Single replacements in a nanobody designed against a DUF1902 domain-containing protein

The target was a DUF1902 domain-containing protein from Nitrobacteraceae.

Target sequence: MSPLVIRVDYDEEAGVWVAQSDQIPLVTEADTFEILYRKMPDLIQDVLADNGDPRAGADVPFELITQSNAKPRFRVA

Starting nanobody, numbered sequentially along the chain: QVQLVESGGGLVQAGASLRLSCAASGSGVNARYAILGWYRQAPGKQRELVAAIYTGNGYTNYADSVKGRFTISRDRAKNMVYLQMNSLKPEDTAVYYCNFMYSEGSRAYYSWGQGTQVTVSS

A model of the two together, with the target as the first chain:
């Protein structure tokens, strides 16, 4: 069984980490990645239950995935 | 709680267009990170997602059956969500529901409108 994919990005303007899924209707934010990770199990279960998803109440594996770019710098002489 | 009121449904012929509107109000309506969506339910079928827009980054998600024909949008200032439905087919006949999701802590909050009927005759 494939884990739920929860995509995580940093919102520079708001200064928070944002998590969202397109597999279940979930969106949330937190000040740190650790807070985001720790809140996921309860939030996932709440979303599954509220939507009548048969996975509610079972173990549901999930992944927090974030992506970024190591952008080059321009050096000024 | 967010309250949602849909409008704009009706009876149209195949190939026509309709625009559905959803007015959102109440506490939670200004959540920075929310999902605004349109779902539909035809008789004897389960409710299905039609389109969603994620308010934080503008990401949109569409059911395969409506891609290229339907467009979700919102007016943040007026707290309105729209579904532009073009090239309507009889298979699009359903009650369409507006939905608002946001979270606080580890709890999700969902609000649903009363629904608006869309009927597409051949």
């Amino acid at each position: 069984m494939s884990p739920l994919v929860i995509r995580v990005d940093y919102d520079e303007e708001a200064g928070v980490w944002v998590a969202q899924s397109d597999q279940i209707p979930l969106v949330t934010e937190a000040d740190t990645f650790e807070i985001l990770y720790r809140k996921m199990p309860d939030l996932i279960q709440d979303v599954l239950a509220d939507n009548g998803d048969p996975r509610a109440g079972a173990d549901v594996p999930f992944e927090l995935i974030t992506q970024s770019n190591a952008k080059p710098r321009f050096r000024v002489a | 709680q967010v309250q949602l009121v849909e409008s704009g449904g009706g009876l149209v012929q195949a190939g026509a267009s309709l625009r559905l509107s959803c007015a959102a109000s109440g506490s939670g309506v200004n959540a920075r990170y929310a999902i605004l969506g349109w779902y539909r339910q035809a008789p004897g079928k389960q409710r299905e997602l039609v389109a969603a827009i994620y308010t934080g980054n503008g990401y949109t998600n569409y059911a395969d059956s409506v891609k290229g024909r339907f467009t979700i949008s919102r007016d943040r200032a007026k707290n309105m969500v729209y579904l532009q439905m073009n090239s309507l087919k009889p298979e699009d006949t359903a009650v369409y529901y507006c939905n608002f999701m946001y979270s606080e802590g580890s709890r999700a909050y969902y609000s649903w409108g009363q629904g608006t009927q869309v009927t597409v005759s051949s």

All structures and outcomes described here were computed, and none was measured by experiment.

Y109V, in CDR3, scored above the starting design. Neither tyrosine nor valine touched the target steadily, so any effect was probably indirect. Framework Tyr39 gained a hydrogen bond to target Asn51, and framework Leu49 came against target Pro25. Meanwhile, binder Tyr59 lost its hydrogen bond to target Asp22, and binder Tyr33 and Met101 lost contact with target Val16 and Leu26, respectively. This variant became the reference, the best design so far, on which the next replacement was made.

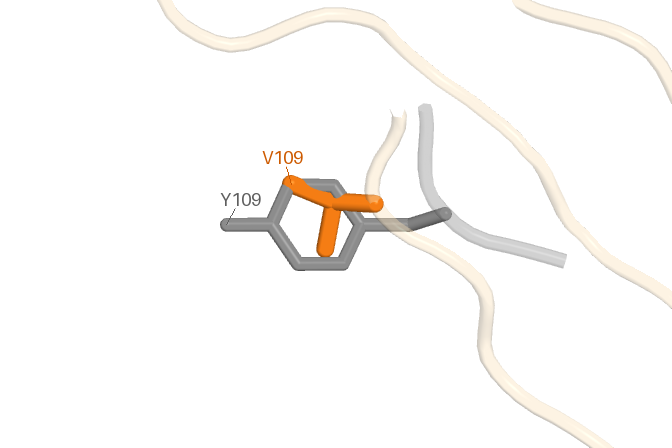
Y109V, with no target residue near enough to draw; close-ups show the old side chain in gray, the new one in orange and target residues in blue. Each close-up shows one of several predicted models, with close polar atoms joined by dashes; only those that persist from model to model count as bonds in the text.

Y59N, in CDR2, scored below the reference. The tyrosine had rested against target Asp22, whereas the shorter asparagine only grazed target Gln20, suggesting that the ring supplied useful contact in this design.

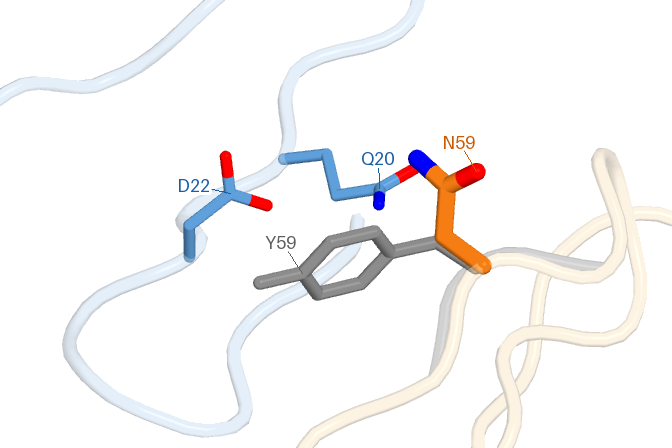
Y59N with target Gln20 and Asp22.

The CDR3 variant G105A also fell below the reference. The glycine backbone had formed a hydrogen bond with Lys39 in a target helix, but alanine made no stable contact. Binder Leu49 also left target Pro25, and binder Tyr54 lost a hydrogen bond to the backbone of target Ile24. Even a methyl group may have been enough to shift the loop.

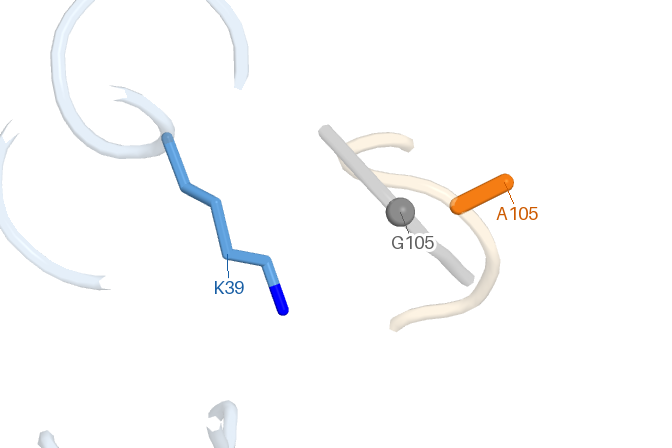
G105A with target Lys39.

Y33V, in CDR1, scored far below the reference. Tyr33 had formed a hydrogen bond with target Asp11 while lying across the strand residues Val18, Val27 and Glu29. With valine, the complex could not be modelled reliably, plausibly because so short a side chain could neither cover that surface nor bond to the aspartate.

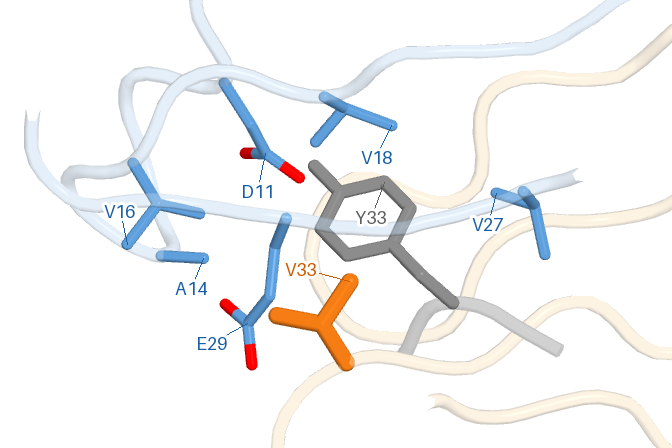
Y33V with target Asp11, Ala14, Val16, Val18, Val27 and Glu29.

With I35R, also in CDR1, the score dropped far below the reference. Isoleucine had sat against a nonpolar stretch of the target formed by Pro25, Leu26 and Val27. The arginine variant had no dependable placement, consistent with the cost of burying a long, charged side chain there.

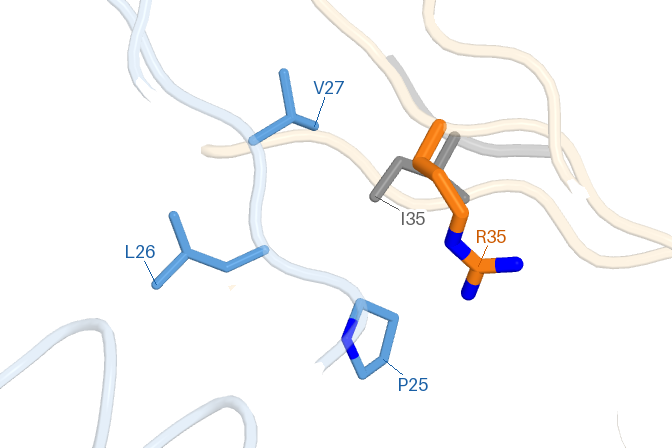
I35R with target Pro25, Leu26 and Val27.

Y33F scored below the reference. Phenylalanine stayed against target Val18 and Glu29 and reached Ala14 and Val16, but it lost Val27 and, lacking a hydroxyl, could not bond to Asp11. The bond from binder Tyr54 to the target Ile24 backbone also disappeared. Together with the larger drop for valine, this suggested that the ring supported the interface and the hydroxyl added to it.

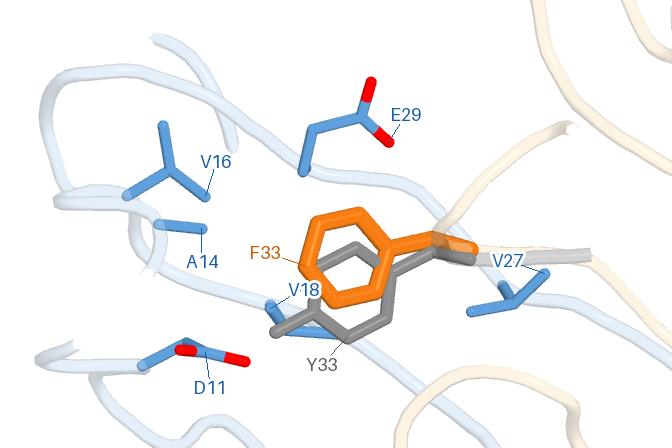
Y33F with target Asp11, Ala14, Val16, Val18, Val27 and Glu29.

Y54L, in CDR2, came out far below the reference. Tyr54 had lain against target Gln20 and Val27 and formed hydrogen bonds with the backbone of Ser21 and Ile24. A leucine side chain cannot make such bonds, which may be why the variant's position on the target was uncertain.

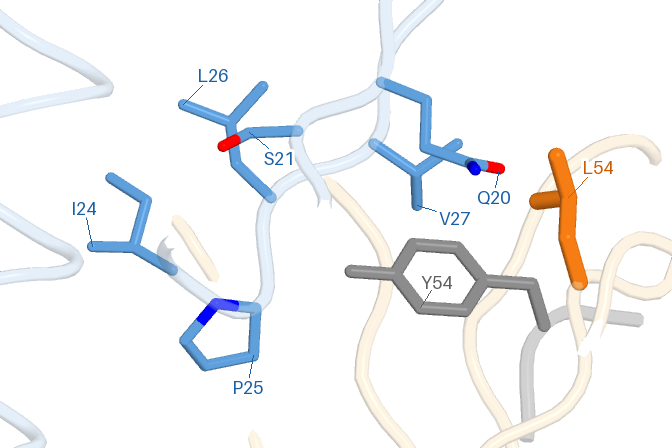
Y54L with target Gln20, Ser21 and Ile24 through Val27.

Y59W scored below the reference. Tryptophan contacted target Arg7 in place of Asp22, so a larger aromatic ring did not reproduce the tyrosine's fit.

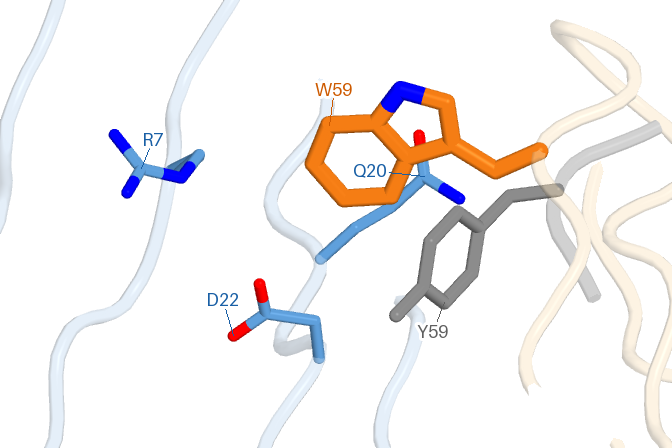
Y59W with target Arg7, Gln20 and Asp22.

Y54R placed far below the reference. Arginine can donate hydrogen bonds, yet it too gave no trustworthy model of the complex. The site around target Gln20, Ser21, Ile24 and Val27 appeared to need the tyrosine's combination of a flat ring and a precisely placed hydroxyl.

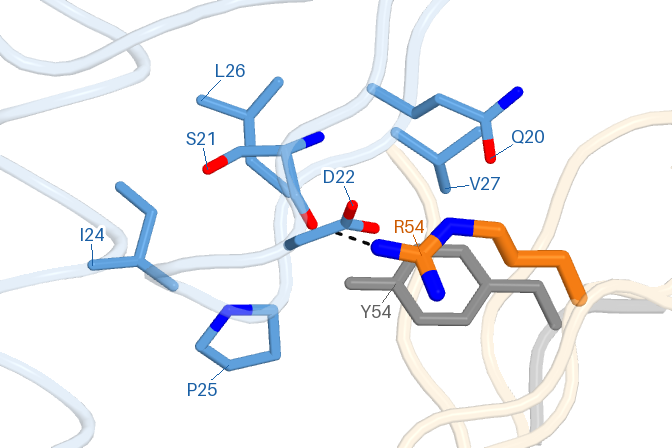
Y54R with target Gln20 through Asp22 and Ile24 through Val27.

For G105L, the score was far below the reference. The backbone hydrogen bond to target Lys39 survived, so its loss could not account for both results at this position. As with alanine, binder Leu49 parted from target Pro25. The loop may depend on glycine's small size or flexibility, although the contacts did not explain the size of the drop.

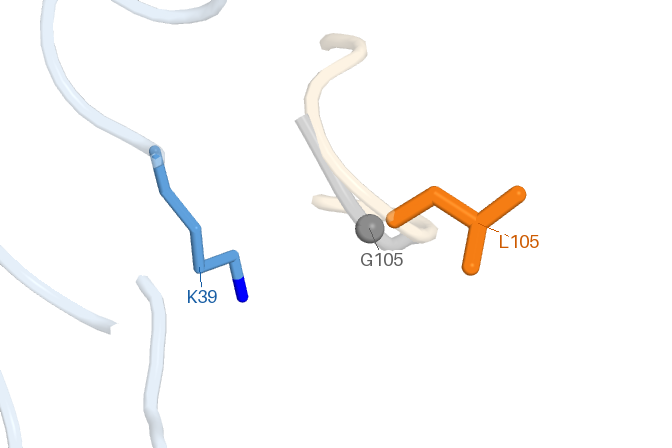
G105L with target Lys39.

Y59L scored below the reference. Leucine gave up target Asp22 and only brushed Gln20. Binder Arg47 gained a hydrogen bond to the backbone of target Asp50, while binder Tyr54 lost its bond to target Ile24. Each replacement of Tyr59 in this reference had thus removed the Asp22 contact and lowered the score.

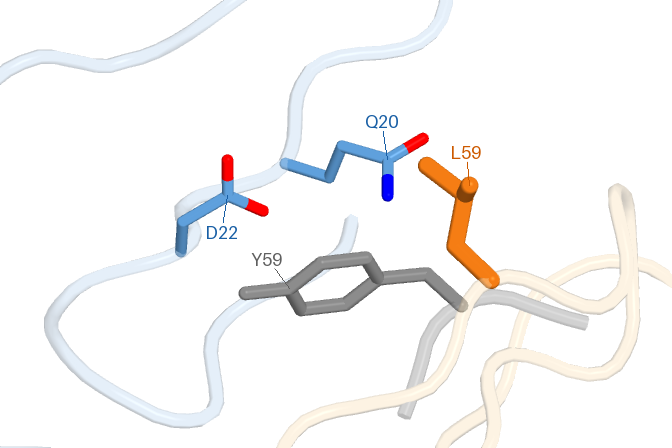
Y59L with target Gln20 and Asp22.

S103Y, in CDR3, fell far below the reference. Serine had formed a hydrogen bond with target Thr28 and nestled between that strand residue and Leu43 of a helix. No reliable arrangement was found with tyrosine, which was probably too bulky for the space.

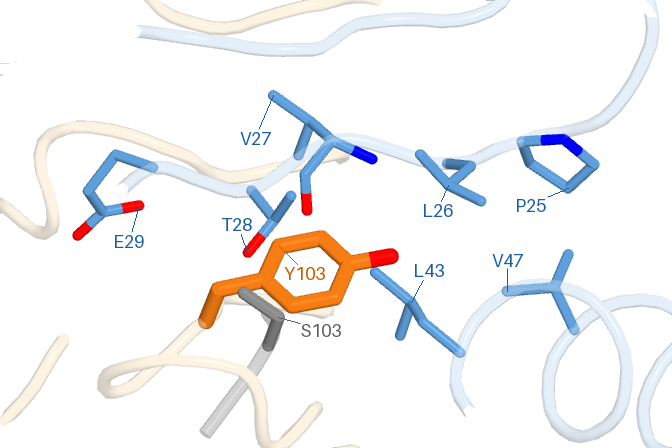
S103Y laid onto the earlier design's pose, with target Pro25 through Glu29, Leu43 and Val47.

R32F, in CDR1, scored far below the reference. Arg32 had formed salt bridges with target Asp11 and Glu13 and touched Ala14. Phenylalanine offered no charge to this acidic patch, a likely reason that the complex was no longer predicted with confidence.

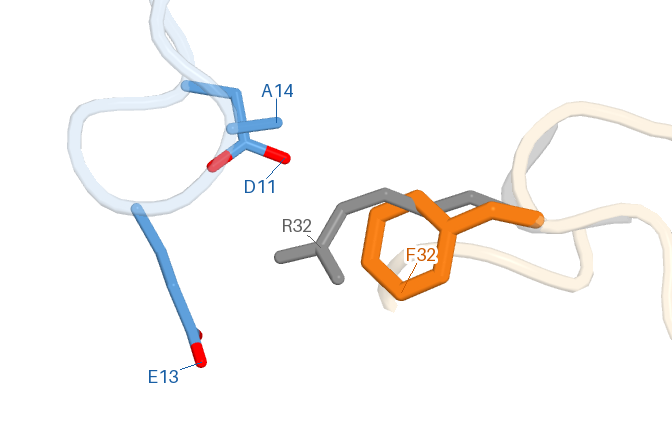
R32F with target Asp11, Glu13 and Ala14.

The score of Y110R, in CDR3, lay far below the reference. Arginine kept the tyrosine's contact with target Asp50 and added a salt bridge to it, while binder Ser106 lost contact with target Lys39. These changes did not readily explain so large a drop, though an exposed salt bridge often contributes little because it must compete with water.

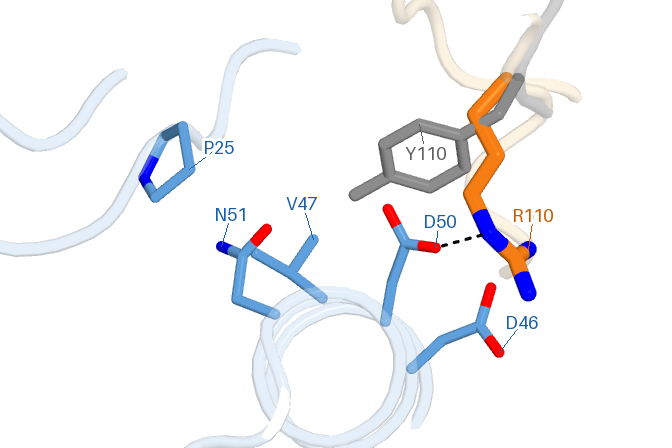
Y110R with target Pro25, Asp46, Val47, Asp50 and Asn51.

S103N scored far below the reference. Asparagine is polar like serine, but the variant could not be placed on the target with any certainty. Its longer amide side chain may, like tyrosine, have exceeded the room between target Thr28 and Leu43.

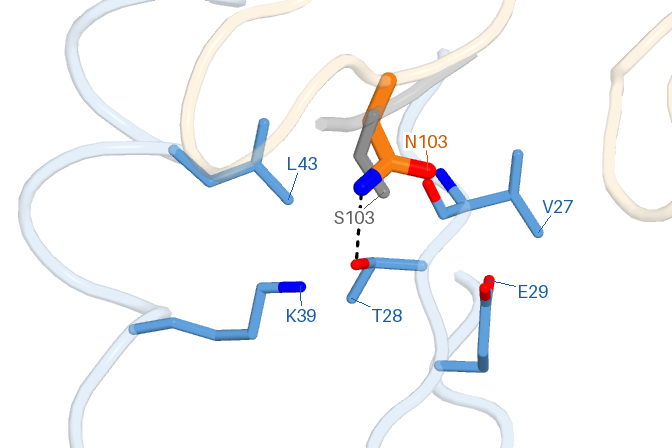
S103N with target Val27, Thr28, Glu29, Lys39 and Leu43.

S103T scored above the reference. Threonine preserved the hydrogen bond to target Thr28 and the contacts with Thr28 and Leu43. Since the partners were unchanged, the gain may have come from a methyl group filling the space slightly more fully while the hydroxyl stayed in place. The replacement was carried forward alongside Y109V in the new reference.

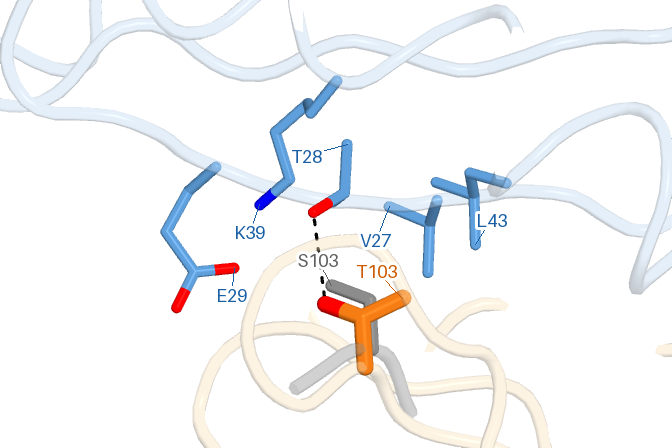
S103T with target Val27, Thr28, Glu29, Lys39 and Leu43.

G56Y, in CDR2, scored far above the reference. Glycine had made no lasting contact, whereas tyrosine formed a hydrogen bond with target Asp9 and lay against Asp9, Asp11 and Val18. Nearby, binder Tyr33 exchanged its packing against target Asp11 and Val27 for Val16, and binder Arg32 left target Ala14. Binder Tyr110 gained a hydrogen bond to target Asp50. Covering more of the strand surface with a ring that also bonded to an aspartate was the likely source of the gain. This variant became the reference.

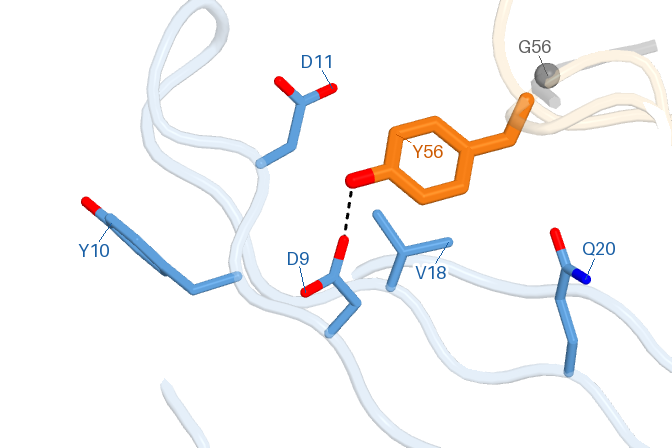
G56Y with target Asp9, Tyr10, Asp11, Val18 and Gln20.

Y59N, now made in the design carrying Tyr56, scored about level with the reference, which was retained. As before, contact with target Asp22 gave way to a glancing approach to Gln20. The same local change had lowered the score earlier, so Tyr59 may have mattered less once Tyr56 and Thr103 were present.

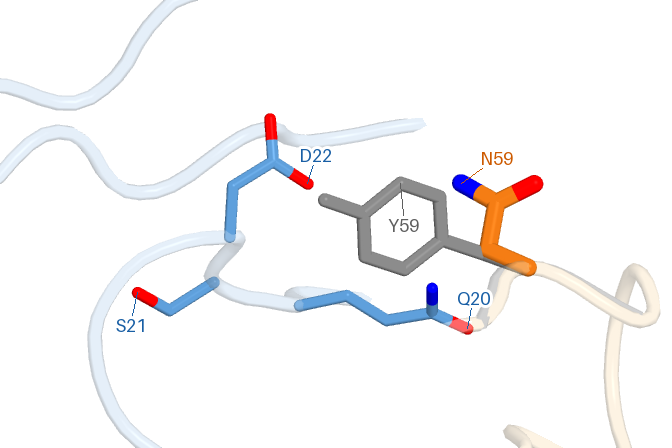
Y59N with target Gln20, Ser21 and Asp22.

The best design was G56Y/S103T/Y109V, which scored far above the start and had a confidently predicted interface.

Final sequence: QVQLVESGGGLVQAGASLRLSCAASGSGVNARYAILGWYRQAPGKQRELVAAIYTYNGYTNYADSVKGRFTISRDRAKNMVYLQMNSLKPEDTAVYYCNFMYTEGSRAVYSWGQGTQVTVSS

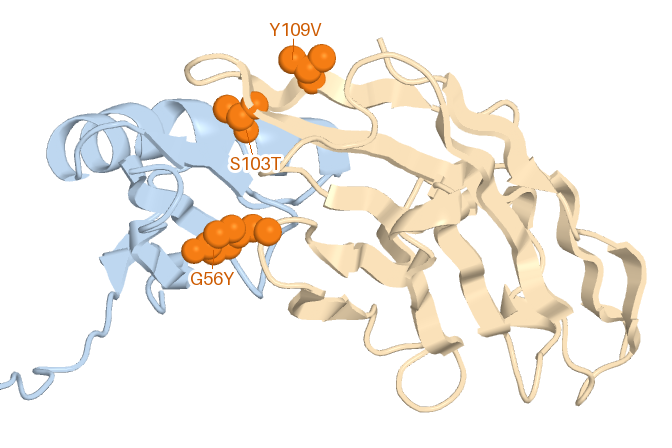
The final complex, with the target in pale blue, the binder in pale orange and the side chains that differ from the start as orange spheres.

Overall, the predictions favored a binder that covered the target's strands with tyrosines able to both pack and form hydrogen bonds: Tyr33 at target Asp11, Tyr56 at Asp9, and Tyr54 at the backbone of Ser21 and Ile24. They also favored a positive charge at binder position 32, facing target Asp11 and Glu13, and a nonpolar side chain such as isoleucine at position 35, against target Pro25 through Val27. In CDR3, they preferred a small hydroxyl-bearing residue at 103, ideally threonine, which in the final model bonded to the target Val27 backbone and touched Thr28 and Leu43. Glycine was preferred at 105 near target Lys39, and tyrosine at 110 near target Asp50. Away from direct contact, valine was favored over tyrosine at 109, while the benefit of Tyr59 depended on the rest of the design. The predictions disfavored removing the ring at 33 or 54, removing the charge at 32, introducing arginine at 35, 54 or 110, adding a side chain at 105, and going larger than threonine at 103.